# Editing a minibinder against dihydroneopterin aldolase

The target is dihydroneopterin aldolase from Chloroflexota.

Target sequence: MTDRIEIHALRLRCMIGFSEHELKDKQDVIIHMTLFTDLRKGGESDDPNDILNYRTVNKAVIRHVEESRYKTVEALATSIAKVAILECGVPHIQVTVEKPGALRFADSVGVTIERTTADFAAS

Starting minibinder: MEYISEEEADEILAEINRIKNKLYKYAYENGMEKLEKNPEAKKKLNEIKDKLDEFRRKFYVSDEKMTQEGVDELYDLLKQEVDLILEYVNQ

Backbone model:
């Protein structure tokens, strides 16, 4: 099953990195999220209670990222996945975090990770 | 006082996000470093960005109701951001 909700190109600002320049000012980050979830029940019922609330995911991610101070984009991406899965009940997420303008001759540089509930289980 | 709906506010904020994505893609391809090298310009840009972030936080994350005056202010801030960037990038 490949049913999914896609949140594309969410532009946020946060402190990220540990170099002197990076500690002075917030940097732009672009976040893409793919929320893998079964959409059949909500599609048949037309009942908002039968779908994953992606607006809630988006709000939680915005709040988390804007308050964050990770040293690496990998840690930021991992924390976004953790928020979506643990706080918002997303069962499976792919997260991409891009830093626009970080490399010459490229639109951006970033990381893509994929996480499930099992990756954050407190076993 | 006129309030816009939560759905209309979300759509406006999403549109602004799309506009900013296009703006910064253009800017980084066309000399954004000129602005970034100027401390006064960089500070001014960050102040505008902070106000825009505060608007999204207030009206999207916290679901406070937005007025038409708030919409006008939001687009004025966006215009200020665009004008500042284009002043340096187009030099």
């Amino acid at each position: 099953m490949t049913d999914r909700i896609e949140i594309h190109a969410l532009r946020l600002r946060c402190m990220i990195g540990f170099s002197e320049h990076e500690l002075k000012d917030k940097q732009d980050v672009i976040i893409h999220m793919t929320l893998f979830t079964d959409l059949r029940k909500g599609g048949e019922s037309d009942d908002p209670n039968d779908i994953l609330n992606y607006r809630t995911v988006n709000k939680a991610v915005i709040r988390h990222v804007e308050e964050s101070r990770y040293k690496t984009v990998e840690a930021l991406a991992t924390s976004i996945a953790k928020v979506a899965i643990l706080e918002c009940g997303v069962p499976h997420i792919q997260v991409t975090v891009e830093k626009p303008g970080a490399l010459r001759f490229a639109d951006s540089v970033g990381v893509t990770i994929e996480r499930t509930t099992a990756d954050f289980a407190a076993s | 006082m006129e309030y816009i709906s939560e759905e209309e506010a979300d759509e406006i904020l999403a549109e602004i996000n799309r506009i900013k994505n296009k703006l910064y893609k253009y800017a980084y391809e066309n000399g954004m470093e000129k602005l970034e090298k100027n401390p006064e310009a960089k500070k001014k840009l960050n102040e505008i960005k902070d106000k825009l972030d505060e608007f999204r936080r207030k009206f999207y994350v916290s679901d406070e109701k937005m007025t038409q005056e708030g919409v006008d202010e939001l687009y004025d801030l966006l215009k200020q951001e665009v004008d500042l960037i284009l002043e340096y990038v187009n030099q």

Every structure and outcome here comes from computational prediction, and none from an experiment.

## The charged face of helix 3

The first mutant, R56->I in the binder's helix 3, underperforms the starting design in silico. The arginine forms a salt bridge with target E66 and a hydrogen bond to the backbone of target R11. Isoleucine, short and nonpolar, can do neither and finds no lasting partner. Binder E6 and D63 also lose their links to target R55. The starting design remains the current lead.

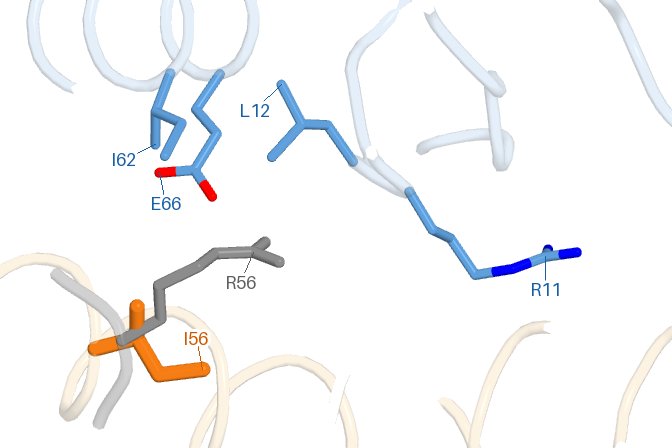
R56->I beside target R11, L12, I62 and E66, with the old side chain gray, the new one orange and target residues blue. Here and below, any dashes link polar atoms that lie close in one sampled model; the text goes by what most predictions agree on, which may be fewer bonds.

Y28->S with R56->K is predicted to be deleterious. Lysine keeps the salt bridge to target E66 but loses the hydrogen bond to the target backbone. In helix 1, the small serine gives up the tyrosine's contact with target G101. Either loss could be responsible, but a positive charge at position 56 is not enough to preserve this mutant's standing.

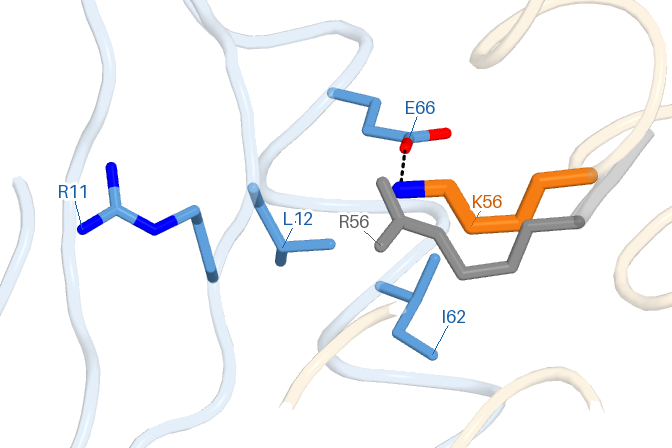
R56->K with target R11, L12, I62 and E66.

Combining K49->Q and R56->Q is computed to be unfavorable. Q49 still lies against target R13 but lacks the lysine's salt bridge to target D28, while Q56 only grazes target L12 and I62. Glutamine is polar but neutral, so it probably substitutes poorly where the target offers a carboxylate.

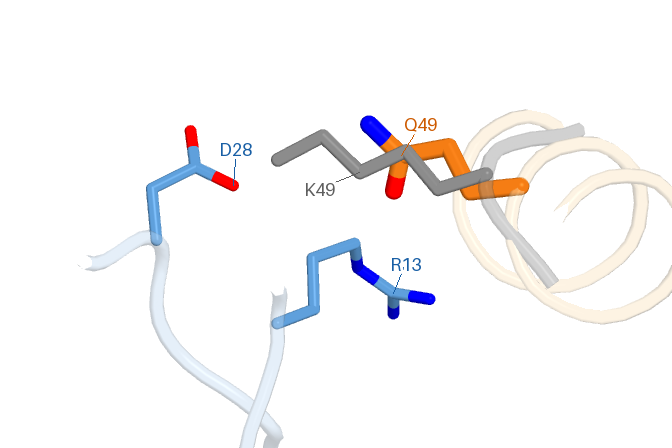
K49->Q with target R13 and D28.

K42->R plus R57->A underperforms in silico. Although R42 keeps the positive charge, the salt bridge to target D25 fades to a glancing contact. Alanine removes binder R57's salt bridges to target E66 and E67, along with its proximity to the similarly charged target R63. The lost attractions seem to outweigh any relief from repulsion.

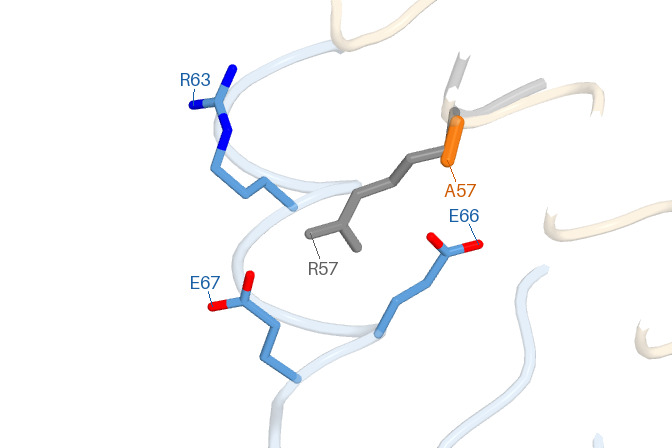
R57->A with target R63, E66 and E67.

## Helix 1 and the ends of helix 3

D10->W with N21->D, both in helix 1, is predicted to be neutral, so the current lead stays. Tryptophan rests against target R55 where aspartate formed a salt bridge. D21 gains a salt bridge to target R11 in place of the asparagine's hydrogen bonds to that residue and the backbone of target A9. These exchanges may roughly cancel.

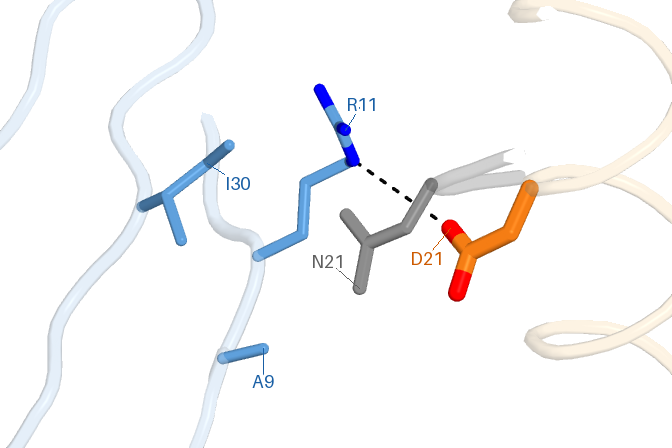
N21->D with target A9, R11 and I30.

The mutant carrying Y28->F and V61->Y underperforms by a wide margin in silico. F28 keeps the contact with target G101 and adds target P100. Y61 leaves the valine's hydrophobic partner, target I62, to lie along target R63 and hydrogen-bond to its backbone. Meanwhile, binder E6 loses target R55 and binder K42 loses target D25. The bulky ring at 61 may push the binder out of register, though the edits are not tested separately.

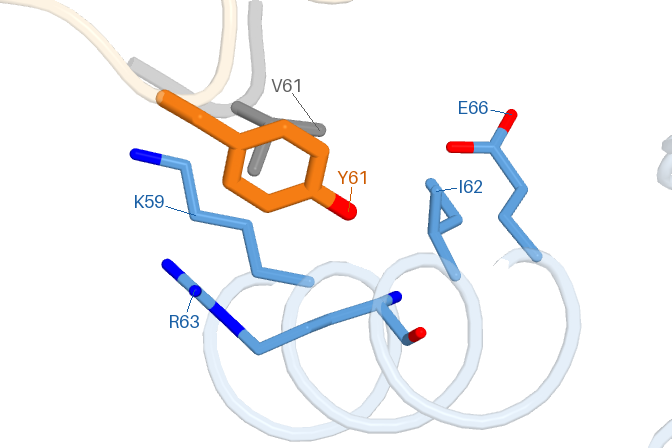
V61->Y with target K59, I62, R63 and E66, the old binder overlaid on the new pose.

Y28->Q together with Y60->L makes no appreciable difference in silico and is not kept. Binder Y60 spreads across target R55, N58, K59 and I62 and hydrogen-bonds to N58, whereas leucine retains only I62. Q28 trades target G101 for a hydrogen bond to the backbone of target D107, which may compensate. Binder R56's hydrogen bond to the target backbone also disappears, so that bond alone appears dispensable here.

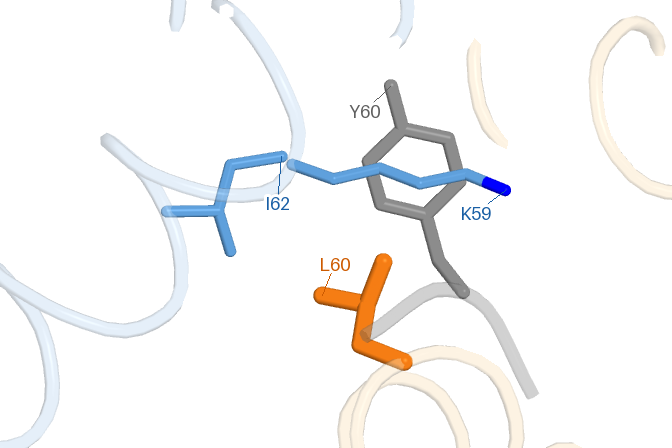
Y60->L with target K59 and I62, the old binder superposed on the new pose.

N46->H with D63->Q is computed to be unfavorable. Histidine turns faint helix 3 contacts into a hydrogen bond with target R13 and packing against target D25. In the loop after that helix, Q63 still touches target K59 but loses the aspartate's salt bridges to target R55 and K59. Removing an acid from this basic patch is the likelier cost.

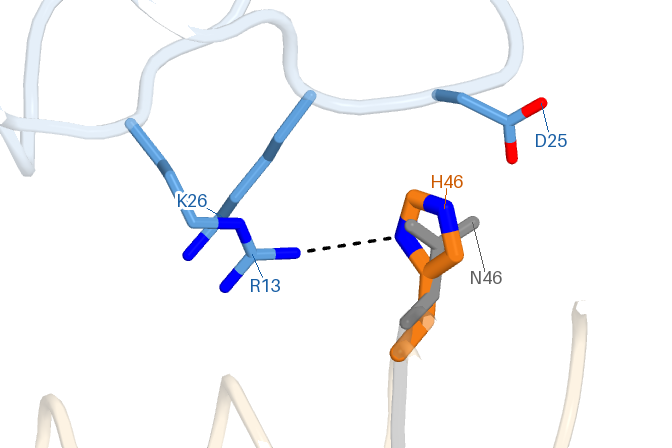
N46->H with target R13, D25 and K26.

The helix 1 pair N21->Q and E29->W is predicted to be neutral and is set aside. The longer glutamine loses the asparagine's hydrogen bonds to target A9 and R11. Tryptophan hardly reaches target D107, but it removes a negative charge from beside that acid, perhaps offsetting the loss.

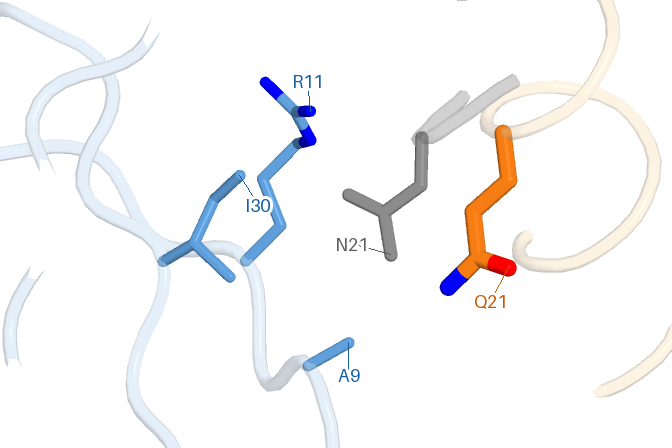
N21->Q with target A9, R11 and I30.

K20->Q leaves the prediction essentially unchanged, and the starting design is still the current lead. Both side chains only brush target R11, so this helix 1 position seems to contribute little.

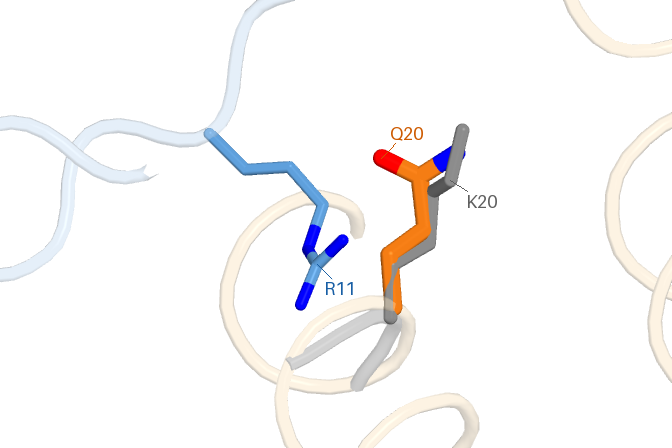
K20->Q with target R11.

## Around target R11, R13 and R55

Y24->I with I85->V outperforms the current lead in silico and replaces it. I24 has much less contact with target R11 than the tyrosine did, and position 85, in helix 4, has no persistent target contact either way. Helix 1 loses hydrogen bonds to target A9 and R11. In helix 3, binder D50 gains a salt bridge to target K26, and binder Y60 and V61 make new contacts with target K59. The binder may be settling toward helix 3, but neither edit can be credited alone.

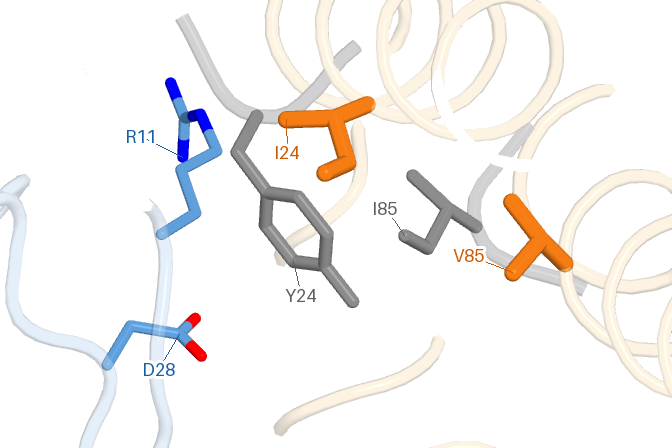
The Y24->I, I85->V mutant with target R11 and D28.

On this background, N21->S with D50->N is predicted to be deleterious. Position 21 now only skims target R11, as either asparagine or serine. N50 replaces salt bridges to target R13 and K26 with a hydrogen bond to R13, so the lost charge is the more plausible cause.

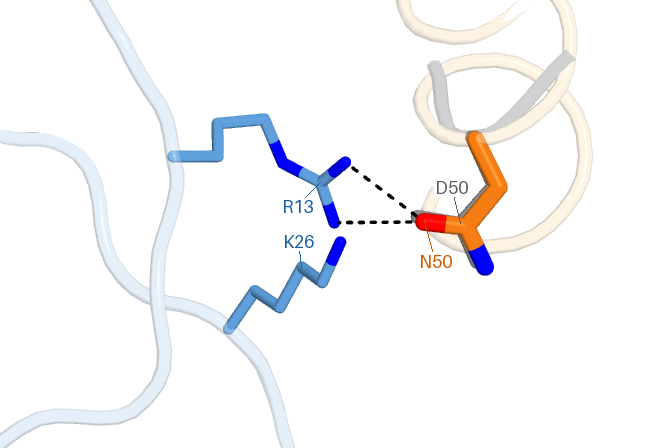
D50->N with target R13 and K26.

E6->Q with I24->Y is computed to be favorable and becomes the current lead, retaining V85. In helix 1, Q6 lies against target R55, which E6 no longer reached in the previous lead. The restored tyrosine again covers target R11, and binder N17 and N21 hydrogen-bond to the backbone of that target strand. The recently gained helix 3 contacts disappear. A better-seated helix 1 may explain the gain, with each edit's share unknown.

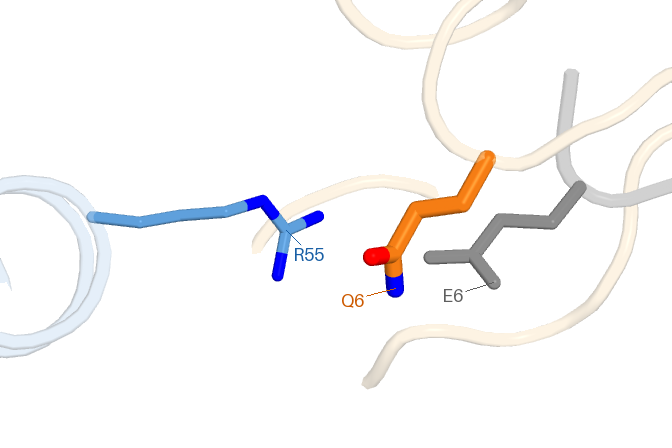
E6->Q with target R55.

## Helices 1 and 3 across the target's charged surface

R57->D underperforms in silico. The salt bridge with target E66 gives way to an acid facing an acid, and neighboring binder R56 loses its hydrogen bond to the backbone of target R11. This isolated edit suggests that position 57 should complement the target's negative charge.

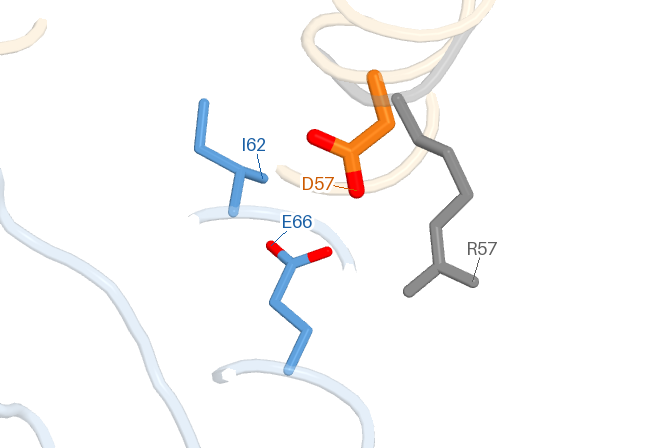
R57->D with target I62 and E66.

K49->E is predicted to be strongly deleterious. Position 49 sits between opposite charges, target R13 and D28. Lysine pairs with D28 and tolerates R13, while glutamate pairs with R13 and crowds D28. Binder Q6 and N17 lose their target contacts too. Since binder D50 and D53 already pair with target R13, another acid probably adds little, while D28 loses its partner.

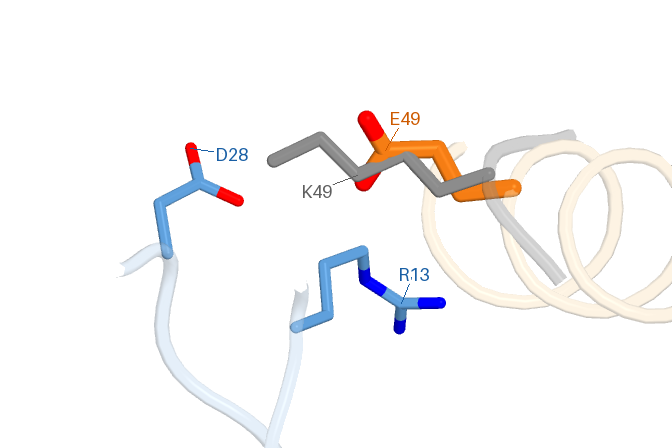
K49->E with target R13 and D28.

L13->F, in helix 1, is predicted to be beneficial and is carried forward as the current lead. Neither side chain makes sustained contact with the target, and the only contact change is that binder Y60 no longer leans on target N58. The contacts do not explain the gain, though better packing within the binder is one possibility.

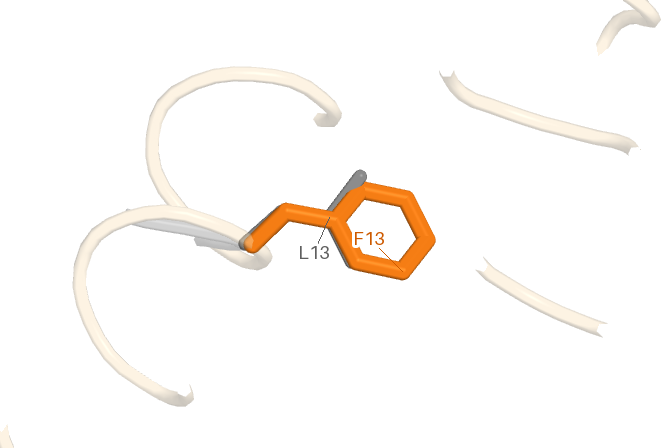
L13->F, with no target residue near enough to be drawn.

D10->Q plus R57->Y is computed to be unfavorable. Q10 hydrogen-bonds to target R55 in place of a salt bridge, and Y57 gives up target E66 to rest against target R63. Binder Q6, Y60 and D63 all lose contact with target R55. The neutral replacements still touch the target, but apparently do not make up for the ion pairs.

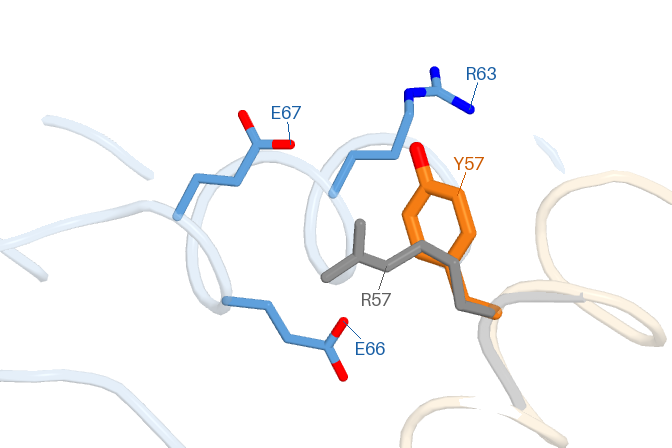
R57->Y with target R63, E66 and E67.

D10->N with K49->F falls far short of the current lead in silico. N10 scarcely meets target R55, and binder Q6, Y60 and D63 again let go of it. Phenylalanine lies against target R13 but offers nothing to target D28. Every replacement of binder K49 loses that salt bridge, a plausible common thread in their outcomes.

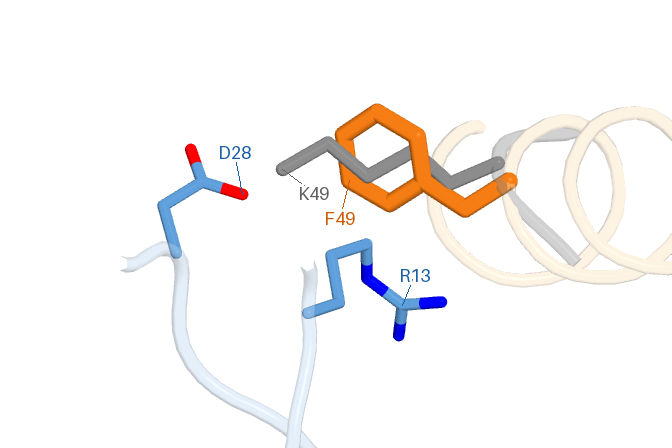
K49->F with target R13 and D28.

For D10->L with R57->A, the predicted effect is strongly deleterious. Leucine makes only nonpolar contact with target R55, and alanine abandons target E66. Binder E7 picks up a salt bridge to target R55, but binder Q6, Y60 and D63 lose their hold on it. Weakening separate charged patches together may explain the size of the drop.

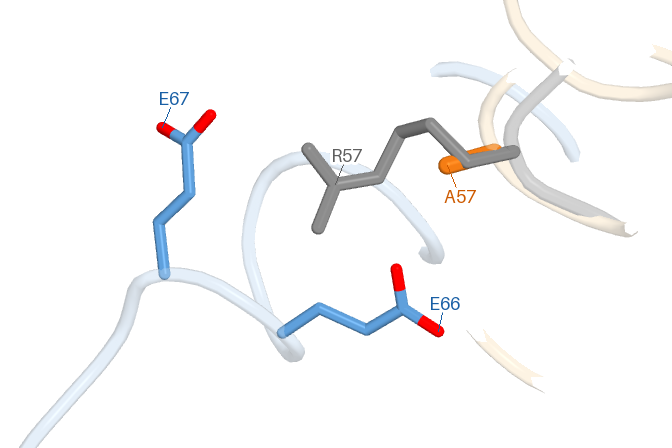
R57->A with target E66 and E67.

## The interface as a whole

The best design carries E6->Q, L13->F and I85->V, with Y24 restored. It far outperforms the starting design in silico, and its interface is predicted with confidence.

Final sequence: MEYISQEEADEIFAEINRIKNKLYKYAYENGMEKLEKNPEAKKKLNEIKDKLDEFRRKFYVSDEKMTQEGVDELYDLLKQEVDLVLEYVNQ

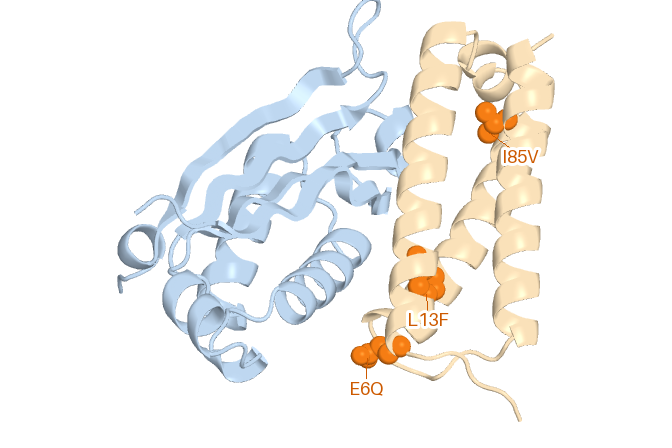
The final complex, with the target pale blue, the binder pale orange and side chains that differ from the start as orange spheres.

The predictions favor a binder that matches this target's charges along helix 3. The clearest preferences, each backed by an isolated edit, are binder K49 facing target D28, and binder R56 and R57 facing target E66. Paired edits give weaker support for binder K42 near target D25, binder D50 near target R13, and binder D63 near target R55 and K59. An acid at binder position 10 is a reasonable choice opposite target R55, although tryptophan is tolerated alongside N21->D.

In helix 1, the favored design places N17 and N21 along the backbone of target A9 and R11, Y24 against target R11, and Q6 against target R55. Positions 20, 21 and 24 appear to allow some variation. Binder Y60 and V61 supply hydrophobic contact with target I62, and leucine at 60 is tolerated alongside Y28->Q. F13 and V85 belong to the best design without steadily touching the target, so positions away from the contact surface deserve attention too.

The predictions argue against acids at binder positions 49 and 57, against neutralizing the salt bridges of helix 3 and, more tentatively, against a bulky aromatic at 61.